The surface this antibody Fv comes to cover consists of two helical stretches and the loop between them, where alanines and leucines lie among polar and charged residues. It belongs to a DUF465 domain-containing protein from the Terrabacteria group.

Target sequence: MAKRLISLRELDGIEGLIEHHLKLQERIEALEAEAAQFDVPAQDALELSYKANRLKNDLAATLEHLLARVGR

Starting antibody: VH: EVQLVESGGGVVQPGRSLRLSCAASGFTFDFIPMHWVRQAPGKGLEWVAVIINNGGKKYYADSVKGRFTISRDNSKSTLYLQMNNLRAEDTAVYYCARDPEDPDPSSSSNPFLLDYWGQGTLVTVSS VL: QSVLTQPPSVSAAPGQKVTISCSGSSSNIGSYTVSWYQQLPGTAPKLLIYDNNKRPSGIPDRFSGSKSGTSATLGITGLQTGDEADYYCGTTDKSLNAYVFGGGTKLTVL

This is the structural model for those sequences.
Amino acid sequence: MAKRLISLRELDGIEGLIEHHLKLQERIEALEAEAAQFDVPAQDALELSYKANRLKNDLAATLEHLLARVGR
Amino acid sequence: EVQLVESGGGVVQPGRSLRLSCAASGFTFDFIPMHWVRQAPGKGLEWVAVIINNGGKKYYADSVKGRFTISRDNSKSTLYLQMNNLRAEDTAVYYCARDPEDPDPSSSSNPFLLDYWGQGTLVTVSS
Amino acid sequence: QSVLTQPPSVSAAPGQKVTISCSGSSSNIGSYTVSWYQQLPGTAPKLLIYDNNKRPSGIPDRFSGSKSGTSATLGITGLQTGDEADYYCGTTDKSLNAYVFGGGTKLTVL
């Protein structure tokens, strides 16, 4: 298997994607913790779920970009 | 294409239990809130329950609280309704429906939205 | 006994217009957007209108919706015999912490 070299510019982009990925994970966890509280009204749980779902889609896209950069 | 297929309906005696299933396909099930709605023969629609995938939050109509449990298995893309201590007034066609996010993000009051429904399964509670 | 009140039935001739009302309160229609569902005879309901006045893909523009205060209205123009169905309004009720439907309206096309 041939060794793949990563440019300094690609490395900076990978670090940015990792940081973005971690920030998304933190936000998703915070939203899910808020939604899990005992007395959350149904409407609030729905809205938190939609926010978390948008972030999960962004997380999947970020992971796809990371895999494309490192697994090529 | 989106598909929702309910199953598990039948004839049961009062006080017994029944479990309904709703098999989903054609969309990403894991993130979508899911509902049960019922319709007694010749009557209107009655909302029964919702499960919100975020944290596993569940909400019920007063008429079924304490007797019915909504659940899901995301690995099987399947929604469930466990119905305990069934009564004659629970006789109905039971539909599952999905609740995707409102496609207009500018909406400031964003209620539950039942955009796609299954064909239903009949539950008859009779002695 | 329905939280949302609809007329039990309405009728009009083919090609004409009909409106279906849905009356609620500040805990539901006054606070949240309204959806409308169509149930053709012997079939499951389907989403007809969401967000008070928006149509899903595939719903013709002769179906319309509006909301004012604690009431909502479904309008249908150019009536066809295929429009004979039961129509339900639906929304969230914050006092009940639940989704609620109107009692339904049977539309007859003469």

All structures and outcomes here are computed, and none has been checked by experiment. H: and L: mark the antibody's heavy and light chains, and residues without a prefix are the target's. Numbering is sequential along each chain. Each variant is built on and compared with the best design so far, called the parent sequence.

What happens with N to I at position H:54 and N to G at position H:110? The starting antibody has no reliable placement on the target, so neither asparagine has known contacts.

Prediction: Predicted affinity rises, and both edits are kept. In CDR-H2, H:I54 rests against E32, A35, L48, S49 and A52, while in CDR-H3 the H:G110 backbone hydrogen-bonds to Q43. Isoleucine plausibly suits this partly nonpolar patch, though either edit could account for the gain.

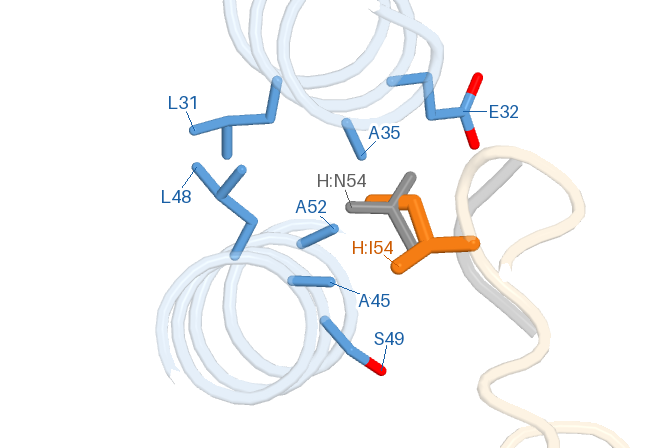
N to I at position H:54, with the old side chain gray, the new one orange, and target residues including E32, A35 and L48 blue. In every panel, a dashed line is a polar contact in that particular model; the description keeps to bonds found in a majority of the models.

How about F to M at position H:31, in CDR-H1? The phenylalanine lies against the target's N53 and hydrogen-bonds to it through the backbone.

Prediction: The edit is computed to be favorable and joins the parent sequence. Methionine makes the same contacts, so they do not explain the improvement.

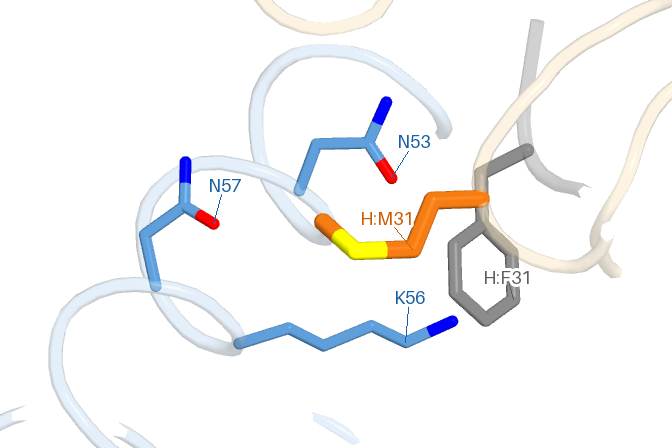
F to M at position H:31, beside the target's N53, K56 and N57.

What follows from I to Y at position H:52 with N to R at position H:53? The isoleucine touches A45, and the asparagine hydrogen-bonds to the target's S49 and N53.

Prediction: Predicted binding is far weaker, and the parent sequence stands. The antibody can no longer be placed with confidence. Two larger neighbors may crowd the helix.

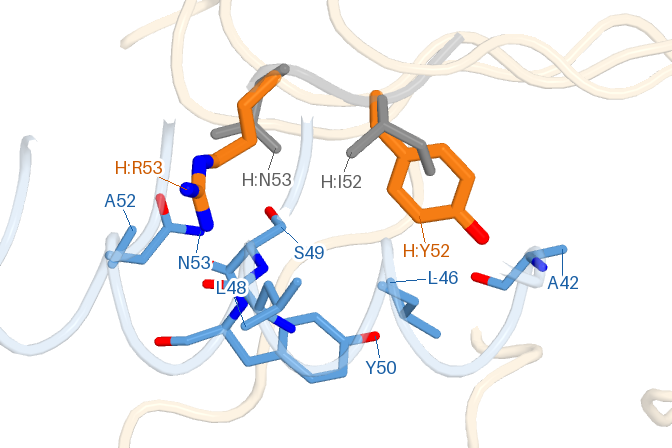
I to Y at position H:52 and N to R at position H:53, laid onto the parent's pose near the target's L46, S49 and N53.

What if we make K to E at position H:57 and N to E at position L:97? The lysine contacts A35, A36, V40 and A45 and hydrogen-bonds to the backbones of A36 and Q37. The asparagine bonds to the A42 backbone.

Prediction: This is a much poorer predicted binder and is set aside. No dependable pose emerges. Glutamate cannot ordinarily donate hydrogen bonds to backbone carbonyls, which may be the trouble at either site.

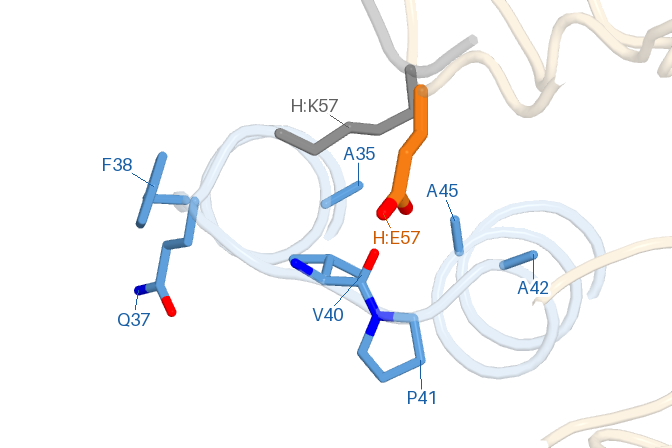
K to E at position H:57, laid onto the parent's pose near A35, Q37 and V40.

What does D to L at position H:99 do? This CDR-H3 aspartate hydrogen-bonds to Y50.

Prediction: The edit is predicted to be helpful and is carried forward. Leucine settles against L46 and Y50, which probably prefer a nonpolar neighbor to a charge that must shed water. H:D102 also gains a salt bridge to R54 and H:P111 a backbone hydrogen bond to Y50, while H:K57 and H:F112 lose some packing.

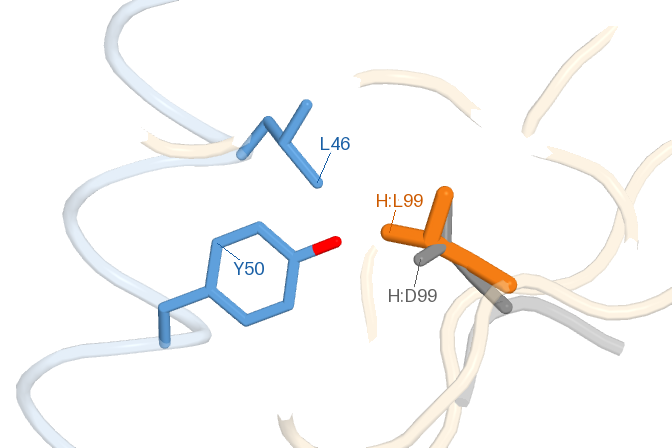
D to L at position H:99, with L46 and Y50.

Where do P to N at position H:33, E to V at position H:101 and D to Q at position H:102 lead? H:P33 grazes S49, H:E101 has packing and a backbone hydrogen bond with the target's N53, and H:D102 contacts Y50 and pairs with R54.

Prediction: Predicted affinity falls steeply, so the edits are dropped. The antibody adopts a different pose, with H:V101 on L46 and no lasting contact from the other two. Losing the salt bridge may contribute.

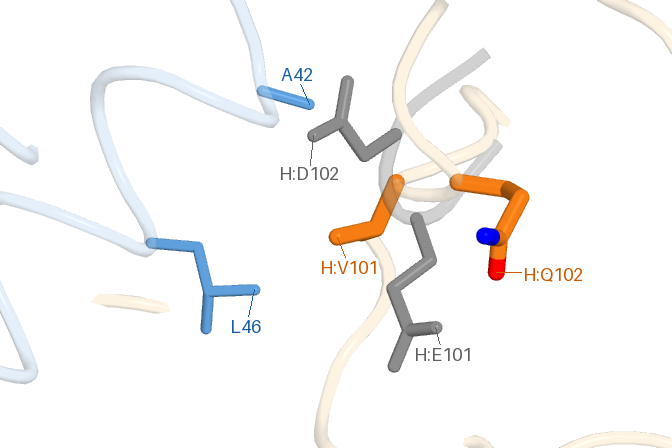
E to V at position H:101 and D to Q at position H:102, with the parent laid onto the new pose near A42 and L46.

How does the design respond to G to Y at position H:55, K to Y at position H:57 and E to N at position H:101? The glycine skims E32, A35 and A36, the lysine touches A35 and V40 and bonds to the A36 and Q37 backbones, and the glutamate meets the target's N53.

Prediction: The combination is computed to be strongly unfavorable and is discarded. Both tyrosines find packing around A35, H:Y57 bonds to the target's backbone, and H:N101 adds a hydrogen bond to the target's N53. H:I54 loses E32, hinting that the rings displace the loop, but the contacts hardly explain so large a drop.

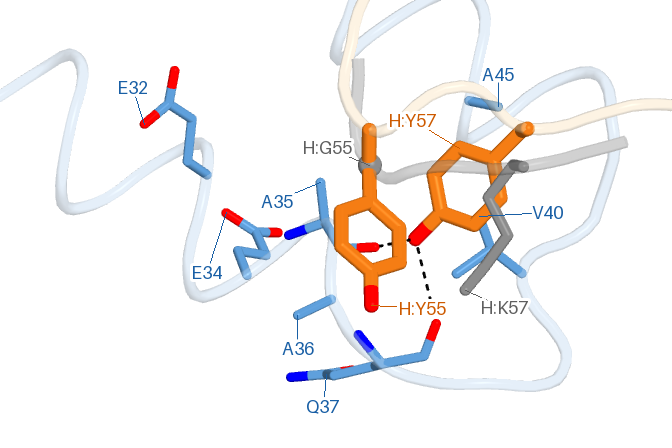
G to Y at position H:55 and K to Y at position H:57, near A35, A36, Q37 and V40.

What about G to H at position H:55 with G to S at position H:110? The first glycine brushes E32, A35 and A36, and the second bonds to Q43 through its backbone.

Prediction: Predicted binding is weaker, and neither edit stays. Histidine packs against A35 and A36 with a backbone bond to E32, and serine keeps Q43 while reaching Y50. H:K57 loses its hold on A36 and V40, so the added bulk may cost contacts nearby.

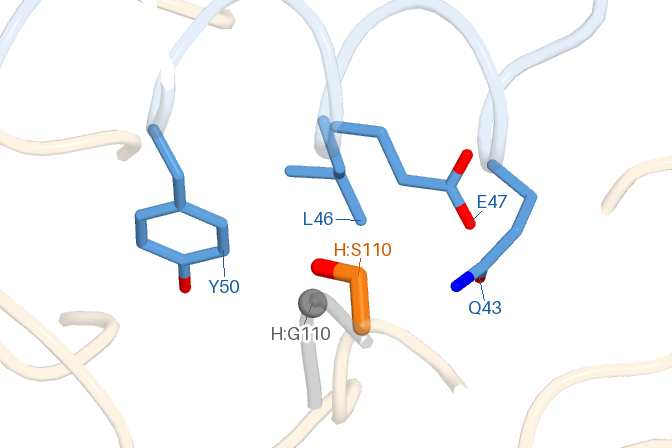
G to S at position H:110, among Q43, L46, E47 and Y50.

What comes of M to L at position H:31 and N to V at position L:97? The methionine now touches the target's N53 and K56, and the asparagine bonds to the A42 backbone.

Prediction: The pair is predicted to be harmful and is left behind. Leucine retains the target's N53 but loses K56, while valine only grazes A42. The valine side chain cannot replace the lost hydrogen bond, a plausible cause, though leucine may share the blame.

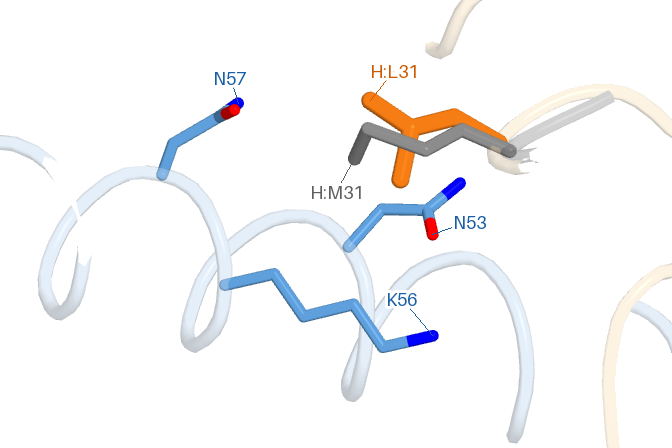
M to L at position H:31, near the target's N53, K56 and N57.

How does Y to I at position L:99 fare? This CDR-L3 tyrosine leans on A42.

Prediction: Predicted affinity is about the same, and the parent sequence is retained. Isoleucine makes no persistent contact, suggesting that the tyrosine's packing contributes little.

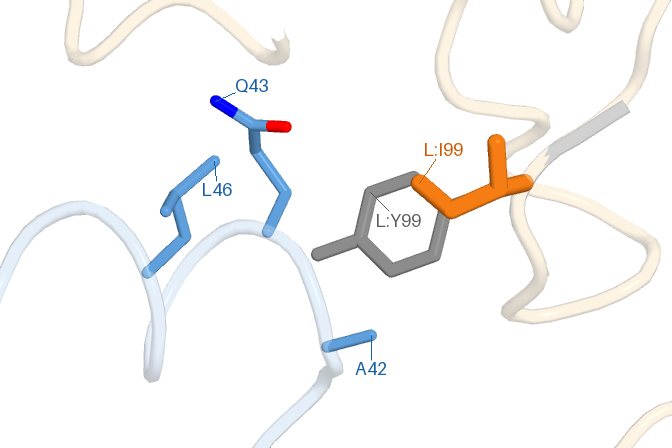
Y to I at position L:99, with A42, Q43 and L46.

What would you expect from G to A at position H:55 and Y to F at position L:32? The glycine lightly meets E32, A35 and A36, and the CDR-L1 tyrosine lies against Q43.

Prediction: The edits are predicted to be harmless but bring no clear gain, and are not adopted. Alanine packs against A35 and A36 and forms a backbone bond to E32, while phenylalanine keeps Q43. Neighboring residues gain packing, perhaps offset by lost hydrogen bonds from H:N53 to S49 and from H:K57 to A36.

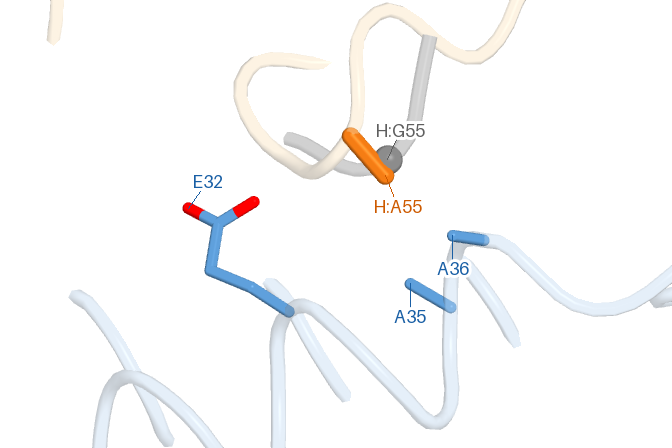
G to A at position H:55, beside E32, A35 and A36.

And if G to A at position H:55 comes with P to Q at position H:111 and Y to W at position L:32? The glycine and tyrosine start as before, and the proline has packing and a backbone bond with Y50.

Prediction: This is a better predicted binder and becomes the parent sequence. Alanine repeats its contacts from the previous variant, glutamine gives up Y50 and brushes Q43 and L46, and tryptophan rests on Q43. Since both variants contain the alanine, the difference likely involves glutamine, the broader tryptophan ring, or both.

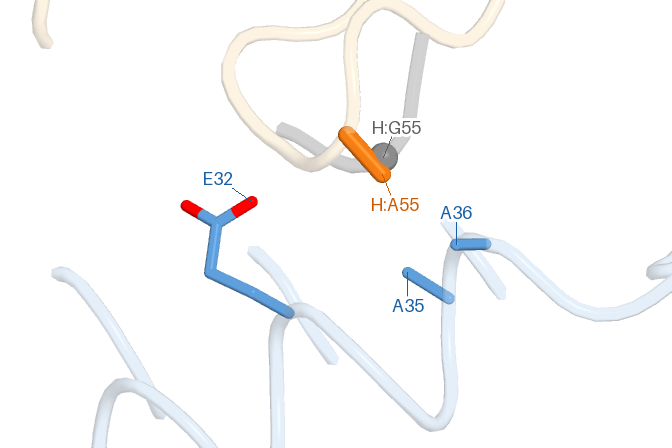
G to A at position H:55 in this variant, with E32, A35 and A36.

What is the effect of N to M at position H:53 and Y to V at position H:59? The asparagine bonds to the target's N53, while the tyrosine bonds to the V40 backbone and covers P41, A42 and A45.

Prediction: Predicted affinity falls sharply, and the parent sequence holds. Methionine touches S49 and valine reaches only A42. The loss of both residues' hydrogen bonds and the ring's coverage probably matters, although H:K57 picks up a bond to V40.

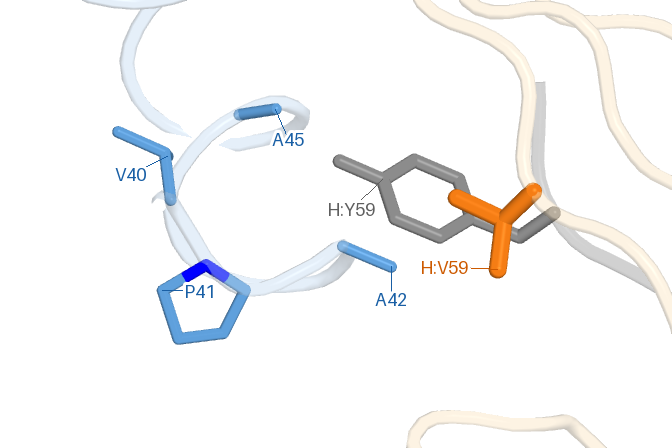
Y to V at position H:59, near V40, P41, A42 and A45.

How do I to W at position H:52 and G to I at position H:110 play out? H:I52 now contacts A45 and L46, and the H:G110 backbone bonds to Q43.

Prediction: The pair is computed to be very unfavorable and is rejected. Tryptophan reaches no new partners, while H:I110 trades the Q43 bond for packing against L46, E47 and Y50. Either site may be short of room.

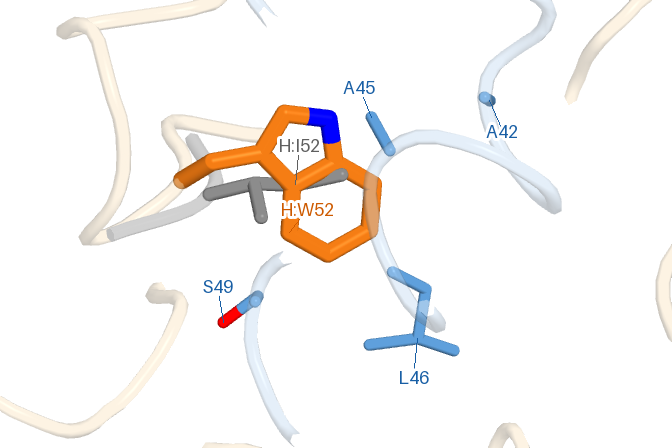
I to W at position H:52, among A42, A45, L46 and S49.

What does I to Y at position H:52 do alone, again replacing the side chain against A45 and L46?

Prediction: Predicted binding is weaker, so isoleucine stays. Tyrosine keeps both partners and bonds to the A42 backbone, but H:F112 loses A42 and L46. The ring may intrude on its neighbor, consistent with the poorer results of every variant with an aromatic here.

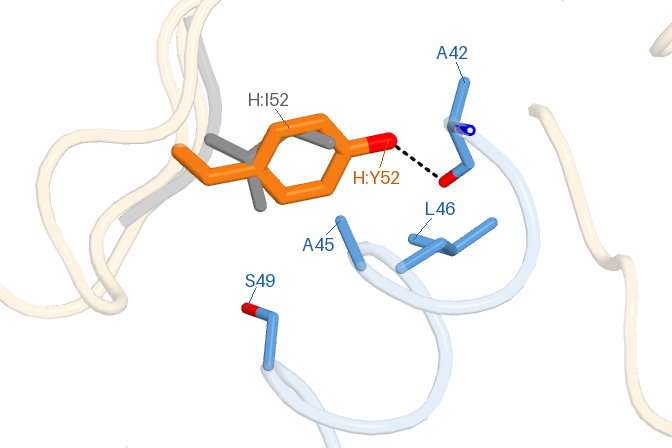
I to Y at position H:52, with A42, A45, L46 and S49.

What happens with I to W at position H:54? The isoleucine sits against L31, E32, A35, L48 and S49.

Prediction: The edit is predicted to be very harmful and is not kept. Tryptophan exchanges L48 for A52, H:I52 loses L46, and H:A55 loses A36 and its bond to E32. The large ring seems to pry CDR-H2 away from the surface.

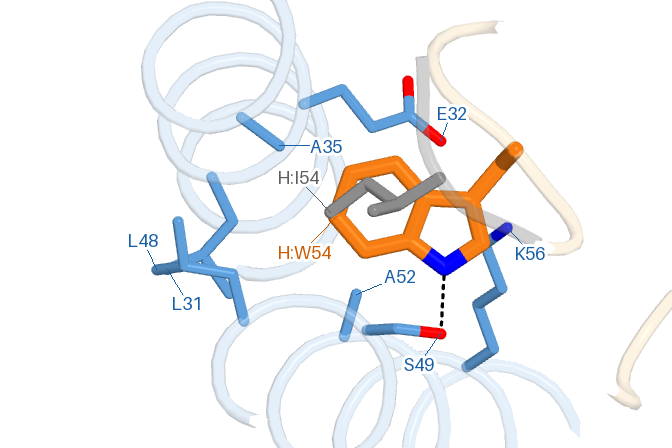
I to W at position H:54, near L31, E32, A35, L48 and A52.

The best design overall carries H:M31, H:I54, H:A55, H:L99, H:G110, H:Q111 and L:W32. Its predicted binding is far stronger than the starting antibody's, and its interface is modelled with moderate confidence.

Final sequence: VH: EVQLVESGGGVVQPGRSLRLSCAASGFTFDMIPMHWVRQAPGKGLEWVAVIINIAGKKYYADSVKGRFTISRDNSKSTLYLQMNNLRAEDTAVYYCARLPEDPDPSSSSGQFLLDYWGQGTLVTVSS VL: QSVLTQPPSVSAAPGQKVTISCSGSSSNIGSWTVSWYQQLPGTAPKLLIYDNNKRPSGIPDRFSGSKSGTSATLGITGLQTGDEADYYCGTTDKSLNAYVFGGGTKLTVL

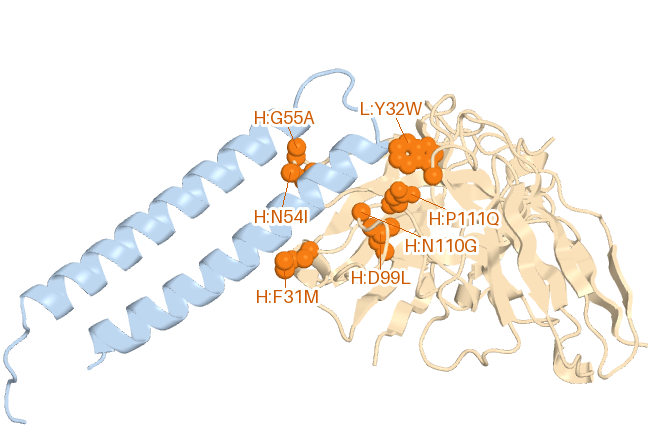
The final complex, with the target pale blue, the antibody pale orange, and side chains that differ from the start as orange spheres.

So what does this target want? The predictions favor an interface led by the heavy chain, with medium-sized nonpolar side chains on the helices: H:I54 by L31, A35 and L48, H:I52 by A45 and L46, and H:L99 by L46 and Y50. They also prefer methionine to phenylalanine at H:31. On the less certain evidence of combined edits, they favor small residues at H:55 and H:110, and hydrogen-bond donors at H:N53, H:Y59 and L:N97, the latter two meeting the target's backbone. H:F112 and L:W32 add aromatic packing around Q43, whereas the ring at L:99 appears dispensable.

The predictions argue against aromatics at H:52 and H:54 and, more tentatively, against bulk at H:55 or replacing H:K57 with glutamate or tyrosine. On this surface, a larger side chain often gains contacts of its own while costing its neighbors theirs.